# A nanobody against prefoldin subunit alpha

A proline sits in a strand at one side of this site, offering a small nonpolar ring between a glutamine and a lysine. Nearby, a helical stretch mixes charged side chains with isoleucines. The target is prefoldin subunit alpha from a Nitrosopumilales archaeon, and the binder is a 124-residue nanobody. All structures and binding effects here are computed, not measured.

Target sequence: MAEYMKEQLQQLEEQKVRAKETLEDIEKTISEIKLSTGYKIHVMLERNGLNGIQKIQPKHDGTHVVFKGNELNSEMLERFRRFKLERLYTESGSLVAVFE

Starting nanobody: DVQLVESGGGLVHPGGSLRLSCAASGRTFSVKIMGWFRQAPGKDREFVAAINLSGGSTYYADSVQGRFTISRDNDKNSVYLQMNSLKPEDTAVYYCAARRAKMFDRNEFVYFYWGRGTQVTVSS

Predicted complex (target, then binder):
């Protein structure tokens, strides 16, 4: 009885430590996502109902935003003003913007 | 903050082997997990393998389990991907990636440090 309870207590304490580490890890990940340029762009697009983006992808040189076509309308230009554009190019008929 | 540089890509026949390397530099003390993603032409970038740098535990995508082995050399701040029994569907640009959190995650959007990639081509 006491030996079983001692083993159970040890297991539960180990579980508690692992759960705390998992929570800290999740909180760090949430913070990193919310600070990322990609997430901020995604939120801006949702709030403004903008649908001209094919994908948003983290890469070595920044956040790559791939447009569905090769043109930007004036509303997109205005909404993207808040983000620091590093480079703009075309690839396979699609416009790609790289943001810091 | 953290720079990642891949090497070891190339052309190989089906059934062959290649070993990729990724060297980390800069503020490497904050990096807890390093891993590999790959992107084939016209496809989304997908998770391949990751290693926890403190304990050495590993995590593999099902498609490479048993054929690929990820390993580390903490003294050189490097990880390696040994790729055996290569198939044409393994053809892709392979990217080294890193994250500061300790838990494995296959989602590319929680990796905030990336290399430029190295091409692997498996062809007759």
């Amino acid at each position: 009885m006491a030996e079983y309870m001692k083993e159970q207590l040890q297991q539960l304490e180990e579980q508690k430590v692992r759960a705390k580490e998992t929570l800290e890890d999740i909180e760090k990940t949430i913070s990193e996502i919310k600070l990322s340029t990609g997430y901020k762009i995604h939120v801006m697009l949702e709030r403004n109902g903008l649908n001209g983006i094919q994908k948003i992808q983290p890469k070595h040189d920044g956040t790559h935003v791939v447009f569905k076509g090769n043109e930007l309308n004036s509303e997109m230009l205005e909404r993207f003003r808040r983000f620091k554009l590093e480079r703009l190019y075309t690839e396979s008929g699609s416009l790609v913007a790289v943001f810091e | 903050d953290v720079q990642l540089v891949e090497s070891g890509g190339g052309l190989v026949h089906p059934g062959g082997s290649l070993r990729l390397s990724c060297a980390a530099s800069g503020r490497t003390f904050s990096v807890k997990i390093m891993g590999w993603f790959r992107q084939a032409p016209g496809k989304d970038r997908e998770f391949v393998a990751a290693i926890n740098l403190s304990g050495g535990s590993t995590y593999y995508a099902d498609s490479v389990q048993g054929r690929f082995t990820i390993s580390r050399d903490n003294d050189k701040n490097s990880v390696y991907l040994q790729m055996n029994s290569l198939k044409p569907e393994d053809t892709a640009v392979y990217y080294c990636a890193a994250r500061r959190a300790k838990m494995f995650d296959r989602n590319e959007f929680v990796y905030f440090y990336w290399g430029r990639g190295t091409q692997v081509t498996v062809s007759s």

Numbering is sequential along each chain and follows no antibody scheme. At the start, the binder's CDR3 loop lies along the target from E21 to S36 and reaches the proline, P58, while its framework residues R45, W114 and R116 meet target Q57 to H60. Each variant is made from the best design so far, called the parent sequence.

1. Would the M103L+D105T variant outcompete the starting nanobody for the target? Yes, it is predicted to, and it becomes the parent sequence. In CDR3, M103 lay against target D25 and hydrogen-bonded to it through the backbone, whereas leucine rests on target I26 and T29, plausibly better company for a branched hydrocarbon. Position 105 makes no lasting contact either way. Binder Q39, R99 and A101 gain contacts with target Q57, E32 and K28 respectively, while binder R100 loses its salt bridge to E32. Neither change can take sole credit.

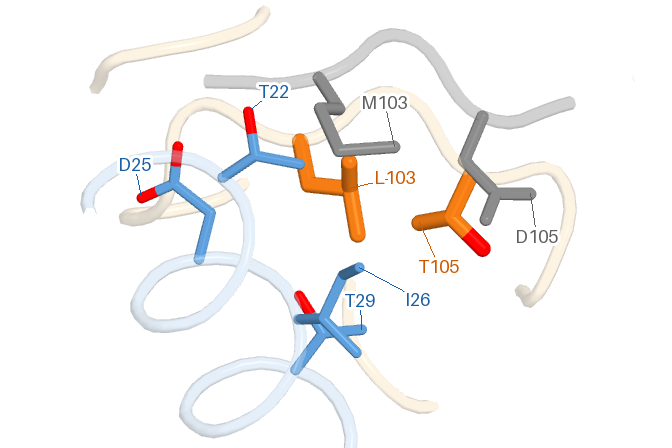
M103L+D105T, with old side chains in gray, new ones in orange, and target T22, D25, I26 and T29 in blue. These views use one predicted model apiece and draw its polar contacts as dashes; a bond that most other predictions lack is treated as absent in the text.

2. Does L103D+V110G reduce the binder's affinity? Yes, predicted affinity falls sharply. L103 covered target I26 and T29, and V110 met target E32 and I33. The variant cannot be placed reliably, so its contacts are unknown, but a carboxylate would probably suit the isoleucine poorly, and glycine has no side chain to pack.

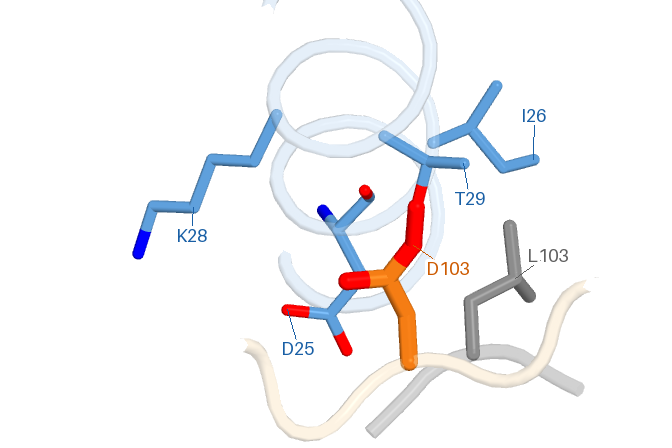
L103D beside target D25, I26, K28 and T29.

3. Which better describes F109S: a stronger binder than the parent sequence, or a weaker one? A weaker one, as modelled. The phenylalanine sat among target G38, H42, I56 and P58, while serine only grazes the last two. A small hydroxyl side chain seems unable to fill that space, and binder Q39 also loses its hydrogen bond to target Q57.

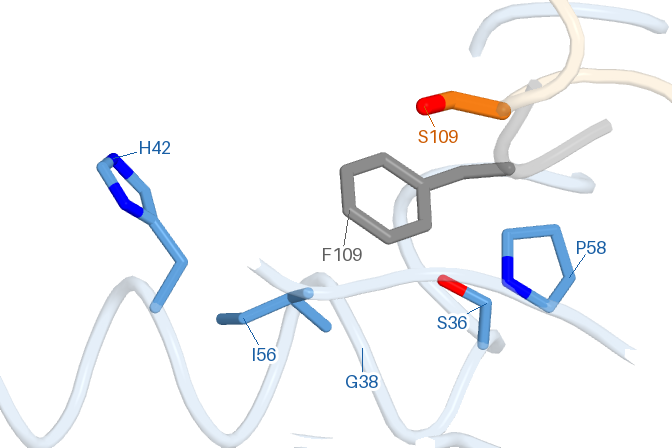
F109S among target G38, H42, I56 and P58.

4. Would R99Y+R100Y outcompete the parent sequence? No, it is expected to lose by a wide margin. R99 had a hydrogen bond to target T29 and a salt bridge with E32, while R100 skimmed target K28 and E32. No dependable binding arrangement emerges for the variant. Two bulky, neutral rings may be a poor exchange for positive charge beside an acidic helix.

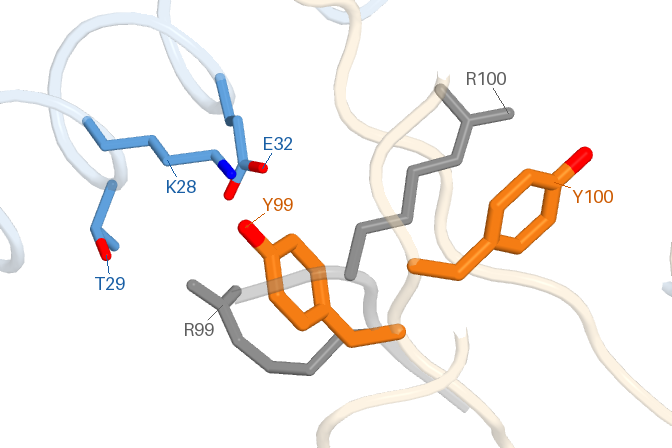
R99Y+R100Y laid onto the parent's pose, near target K28, T29 and E32.

5. Does F109N+F112Y lower affinity? Yes, the computed affinity drops. Asparagine trades the ring's packing for glancing contact with target S36 and P58. Position 112 has no settled partner in either design, which points toward 109 as the cause without proving it.

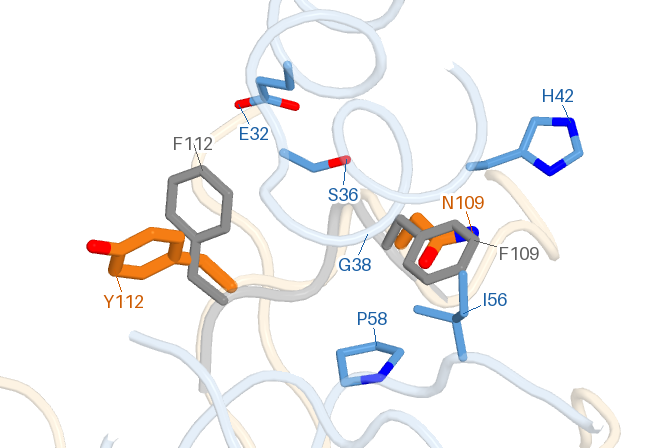
F109N+F112Y with target E32, S36, G38, H42, I56 and P58.

6. Is L103Y+F109Y a stronger binder than the parent sequence, or a weaker one? The prediction is weaker. Y103 lies against target D25 instead of I26 and T29. Y109 keeps target I56 and P58 but gives up G38 and H42. Both positions lose packing partners, so either could be responsible.

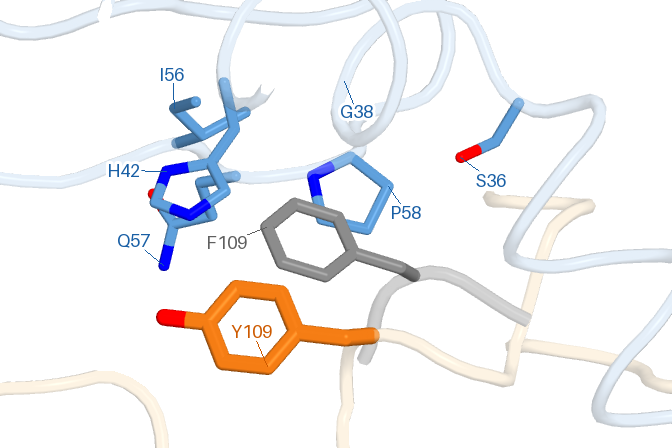
F109Y near target G38, H42, I56 and P58.

7. Would R99A+R100Q beat the parent sequence to the target? No, it is predicted to lose. Alanine cannot make R99's bonds to target T29 and E32, and Q100, like the arginine before it, only brushes target K28 and E32. Binder L103 also slips off target T29. Leaving neither position positively charged may be the cost.

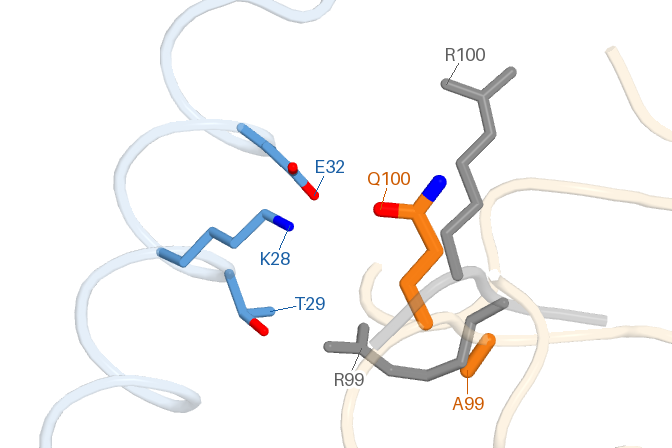
R99A+R100Q facing target K28, T29 and E32.

8. Does F109H reduce affinity? Yes, in the model it does. Histidine retains target I56 but loses G38, H42 and P58. A flat ring is apparently not enough when it is smaller and more polar than phenylalanine's.

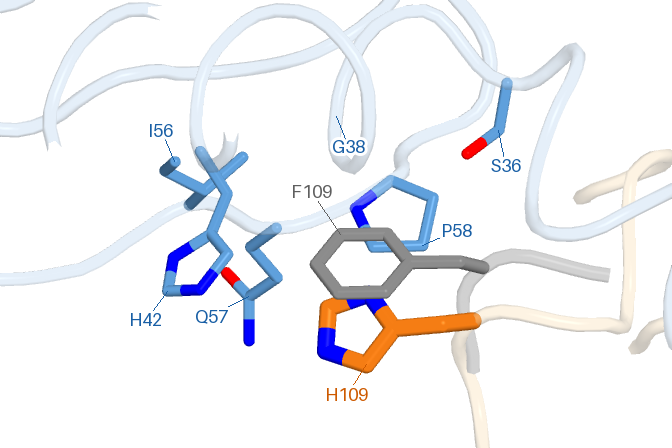
F109H with target G38, H42, I56 and P58.

9. Which describes R99Y+R100D, stronger or weaker? Weaker, by prediction. Y99 holds nothing steadily, although D100 gains a salt bridge and a backbone hydrogen bond with target K28. That lysine also ends up near the like charge of binder K32, while binder L103 and F109 lose target T29 and H42 respectively. The new ion pair seems not to repay these costs.

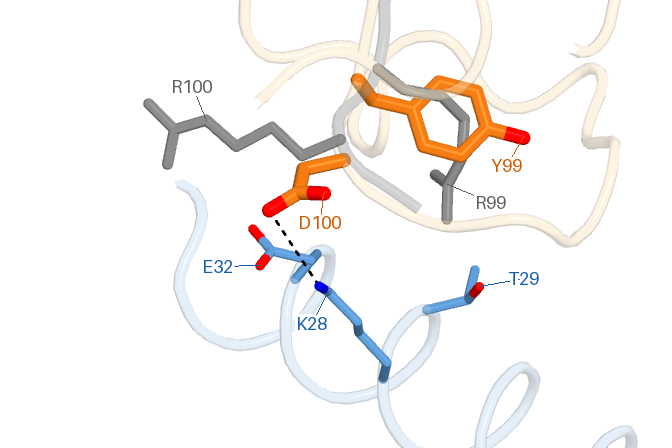
R99Y+R100D beside target K28, T29 and E32.

10. Would K102R+V110S outcompete the parent sequence? Yes, it is expected to, and both changes carry forward. K102 simply leaned on target D25, and arginine keeps that contact while adding a salt bridge, its guanidinium group being well shaped to pair with a carboxylate. S110 keeps valine's contact with target I33 but lets go of E32. The salt bridge is the likelier source of the gain, though the changes are not tested apart.

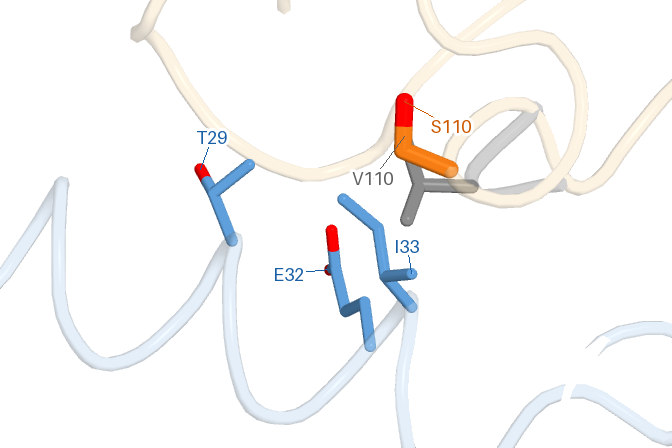
V110S near target T29, E32 and I33.

11. Does E108Y+F109Y cost the binder affinity? Yes, a great deal, according to the prediction. E108 rested on target P58, and F109 on target G38, I56 and P58. Adjacent tyrosines might crowd the proline, but the variant's placement is too uncertain for contacts to explain the loss.

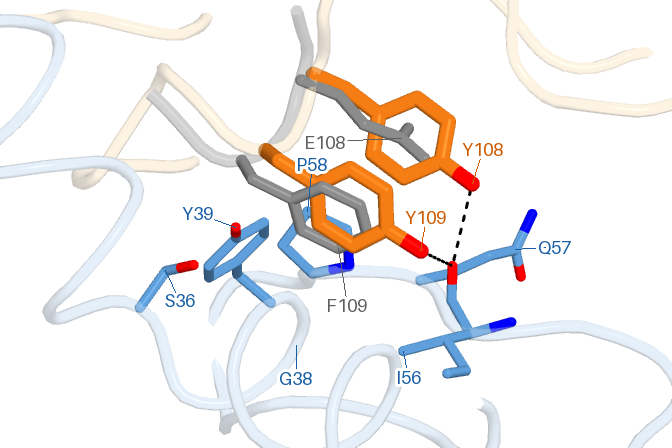
E108Y+F109Y around target G38, I56, Q57 and P58.

12. Is F109Y alone stronger or weaker than the parent sequence? It is computed to be weaker. Tyrosine stays on target P58 and hydrogen-bonds to the backbone of I56, but no longer packs against G38 or I56. Since only a hydroxyl has been added, close nonpolar fit appears to be worth more here than the new bond.

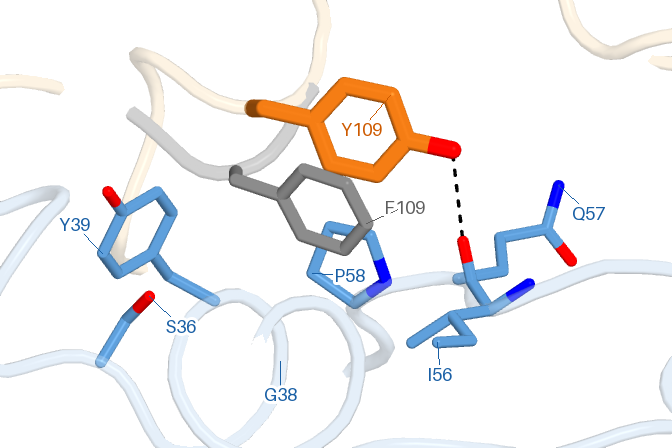
F109Y beside target G38, I56 and P58.

13. Would F109W win out over the parent sequence? No, the model has it losing. Tryptophan keeps target G38, I56 and P58 and adds Q57. Elsewhere, the salt bridge to target E32 passes from binder R99 to R100, and binder A101 and L103 lose target K28 and T29 respectively. The larger ring may fit only by shifting the rest of the loop.

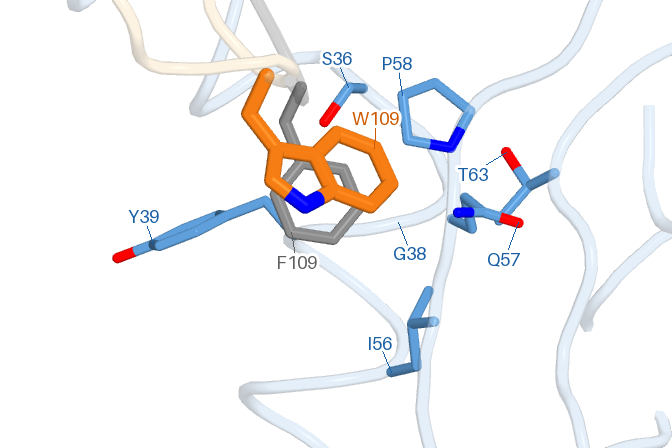
F109W among target G38, I56, Q57 and P58.

14. Does R99Q reduce the binder's affinity? No, it raises the predicted affinity and joins the parent sequence. Glutamine gives up arginine's bonds to target T29 and E32 and finds no stable partner. However, binder R100 now lies against E32 and forms the salt bridge, while binder A101 gains target T29. One well-seated arginine seems to be enough, and the earlier changes at 99 all removed R100 too.

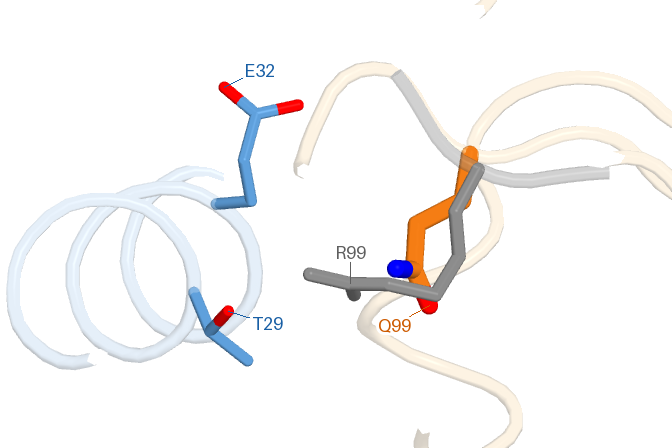
R99Q beside target T29 and E32.

15. Which better describes A101Q+S110E, stronger or weaker? Much weaker, as predicted. A101 nestled against target K28 and T29, and S110 against target I33. The variant has no trustworthy bound structure. Longer side chains may lack room at these spots, and glutamate could be repelled by target E32.

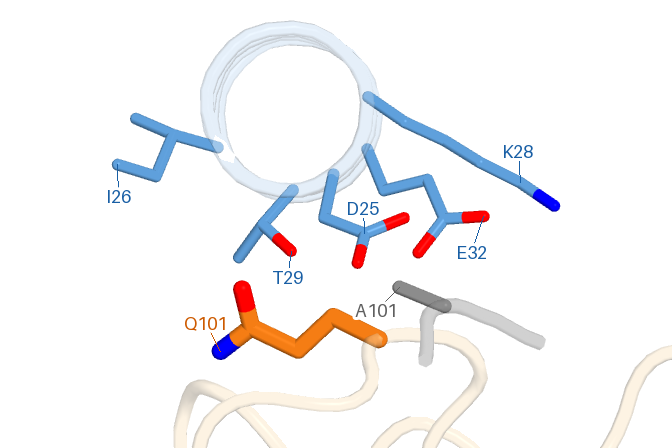
A101Q near target D25, K28, T29 and E32.

16. Would S110N+F112I outcompete the parent sequence? No, it is expected to fall far behind. N110 keeps target I33 and adds a hydrogen bond to the backbone of T29. But F112, which in this parent spreads over target E32, L35 and S36, gives way to an isoleucine with no lasting contact, and binder R100 stops packing against E32. Losing the broad ring is the more likely cause.

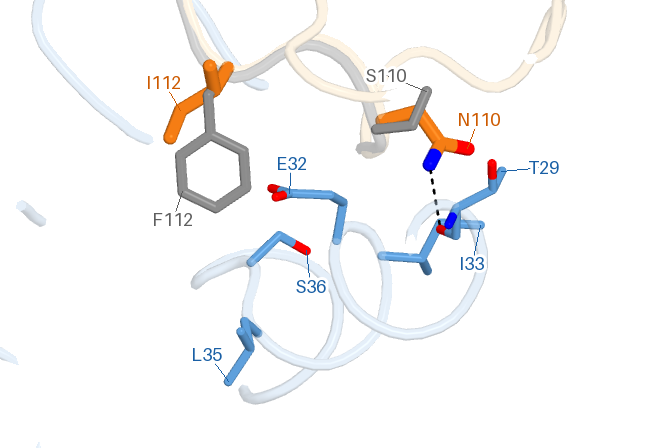
S110N+F112I along target T29, E32, I33, L35 and S36.

17. Does N107F+F109N reduce affinity? Yes, the modelled loss is large. N107 touched target I33, while its replacement finds no regular partner. N109 only skims target I33, I56 and P58, where phenylalanine had filled the space among G38, H42, I56 and P58. A ring placed two positions away does not appear to compensate.

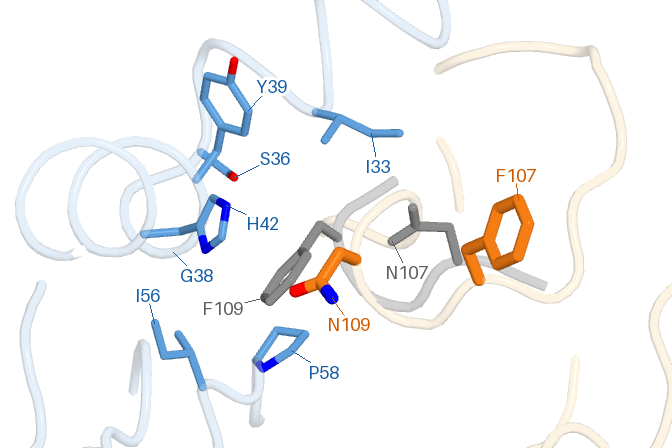
N107F+F109N with target I33, G38, H42, I56 and P58.

18. Is L103R+E108L a stronger binder or a weaker one? A far weaker one, in the prediction. R103 keeps target I26 but loses T29, and L108 rests on target P58 as glutamate did. Binder R45 leaves target Q57 and sits near the like charge of target K59. E108 may have been offsetting those positive charges, and arginine may suit the isoleucine poorly.

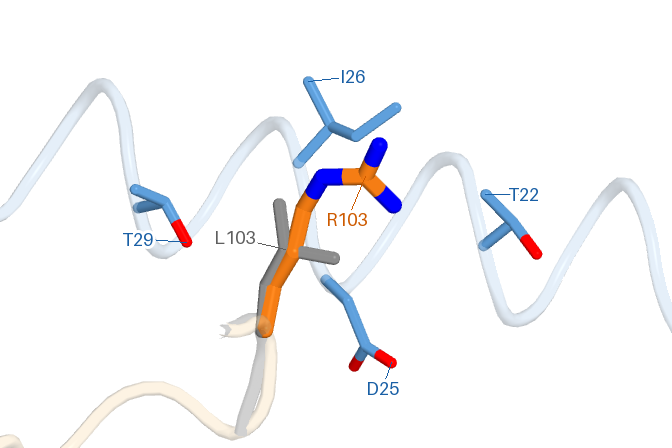
L103R beside target T22, D25, I26 and T29.

The best design overall is variant 14, which carries R99Q+K102R+L-for-M at 103, together with D105T+V110S. It is predicted to bind far better than the start, with moderate confidence in the modelled interface.

Final nanobody: DVQLVESGGGLVHPGGSLRLSCAASGRTFSVKIMGWFRQAPGKDREFVAAINLSGGSTYYADSVQGRFTISRDNDKNSVYLQMNSLKPEDTAVYYCAAQRARLFTRNEFSYFYWGRGTQVTVSS

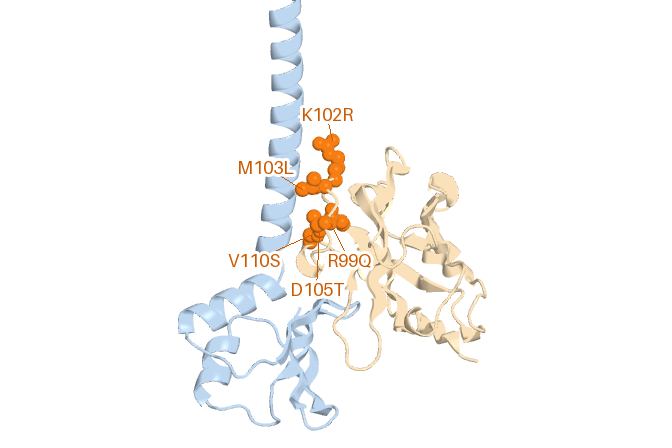
The final complex, with the target in pale blue, the binder in pale orange, and side chains that differ from the start as orange spheres.

So what does this target want from a binder? Most clearly, the predictions favor phenylalanine at binder position 109, among target G38, H42, I56 and P58, over every smaller, larger or more polar replacement tried. Along the helix, they favor arginines at binder 100 and 102 for target E32 and D25, leucine at 103 for target I26 and T29, small residues at 101 and 110, and an aromatic ring at 112, though much of that evidence comes from paired changes. At binder 99, glutamine is preferred to arginine when R100 is present. Framework Q39, R45, W114 and R116, which are never varied, hold the target from Q57 to H60.

The predictions argue against removing positive charge from both 99 and 100, putting a charge at 103, replacing E108 with a bulky neutral residue, or giving up close packing for an extra hydrogen bond.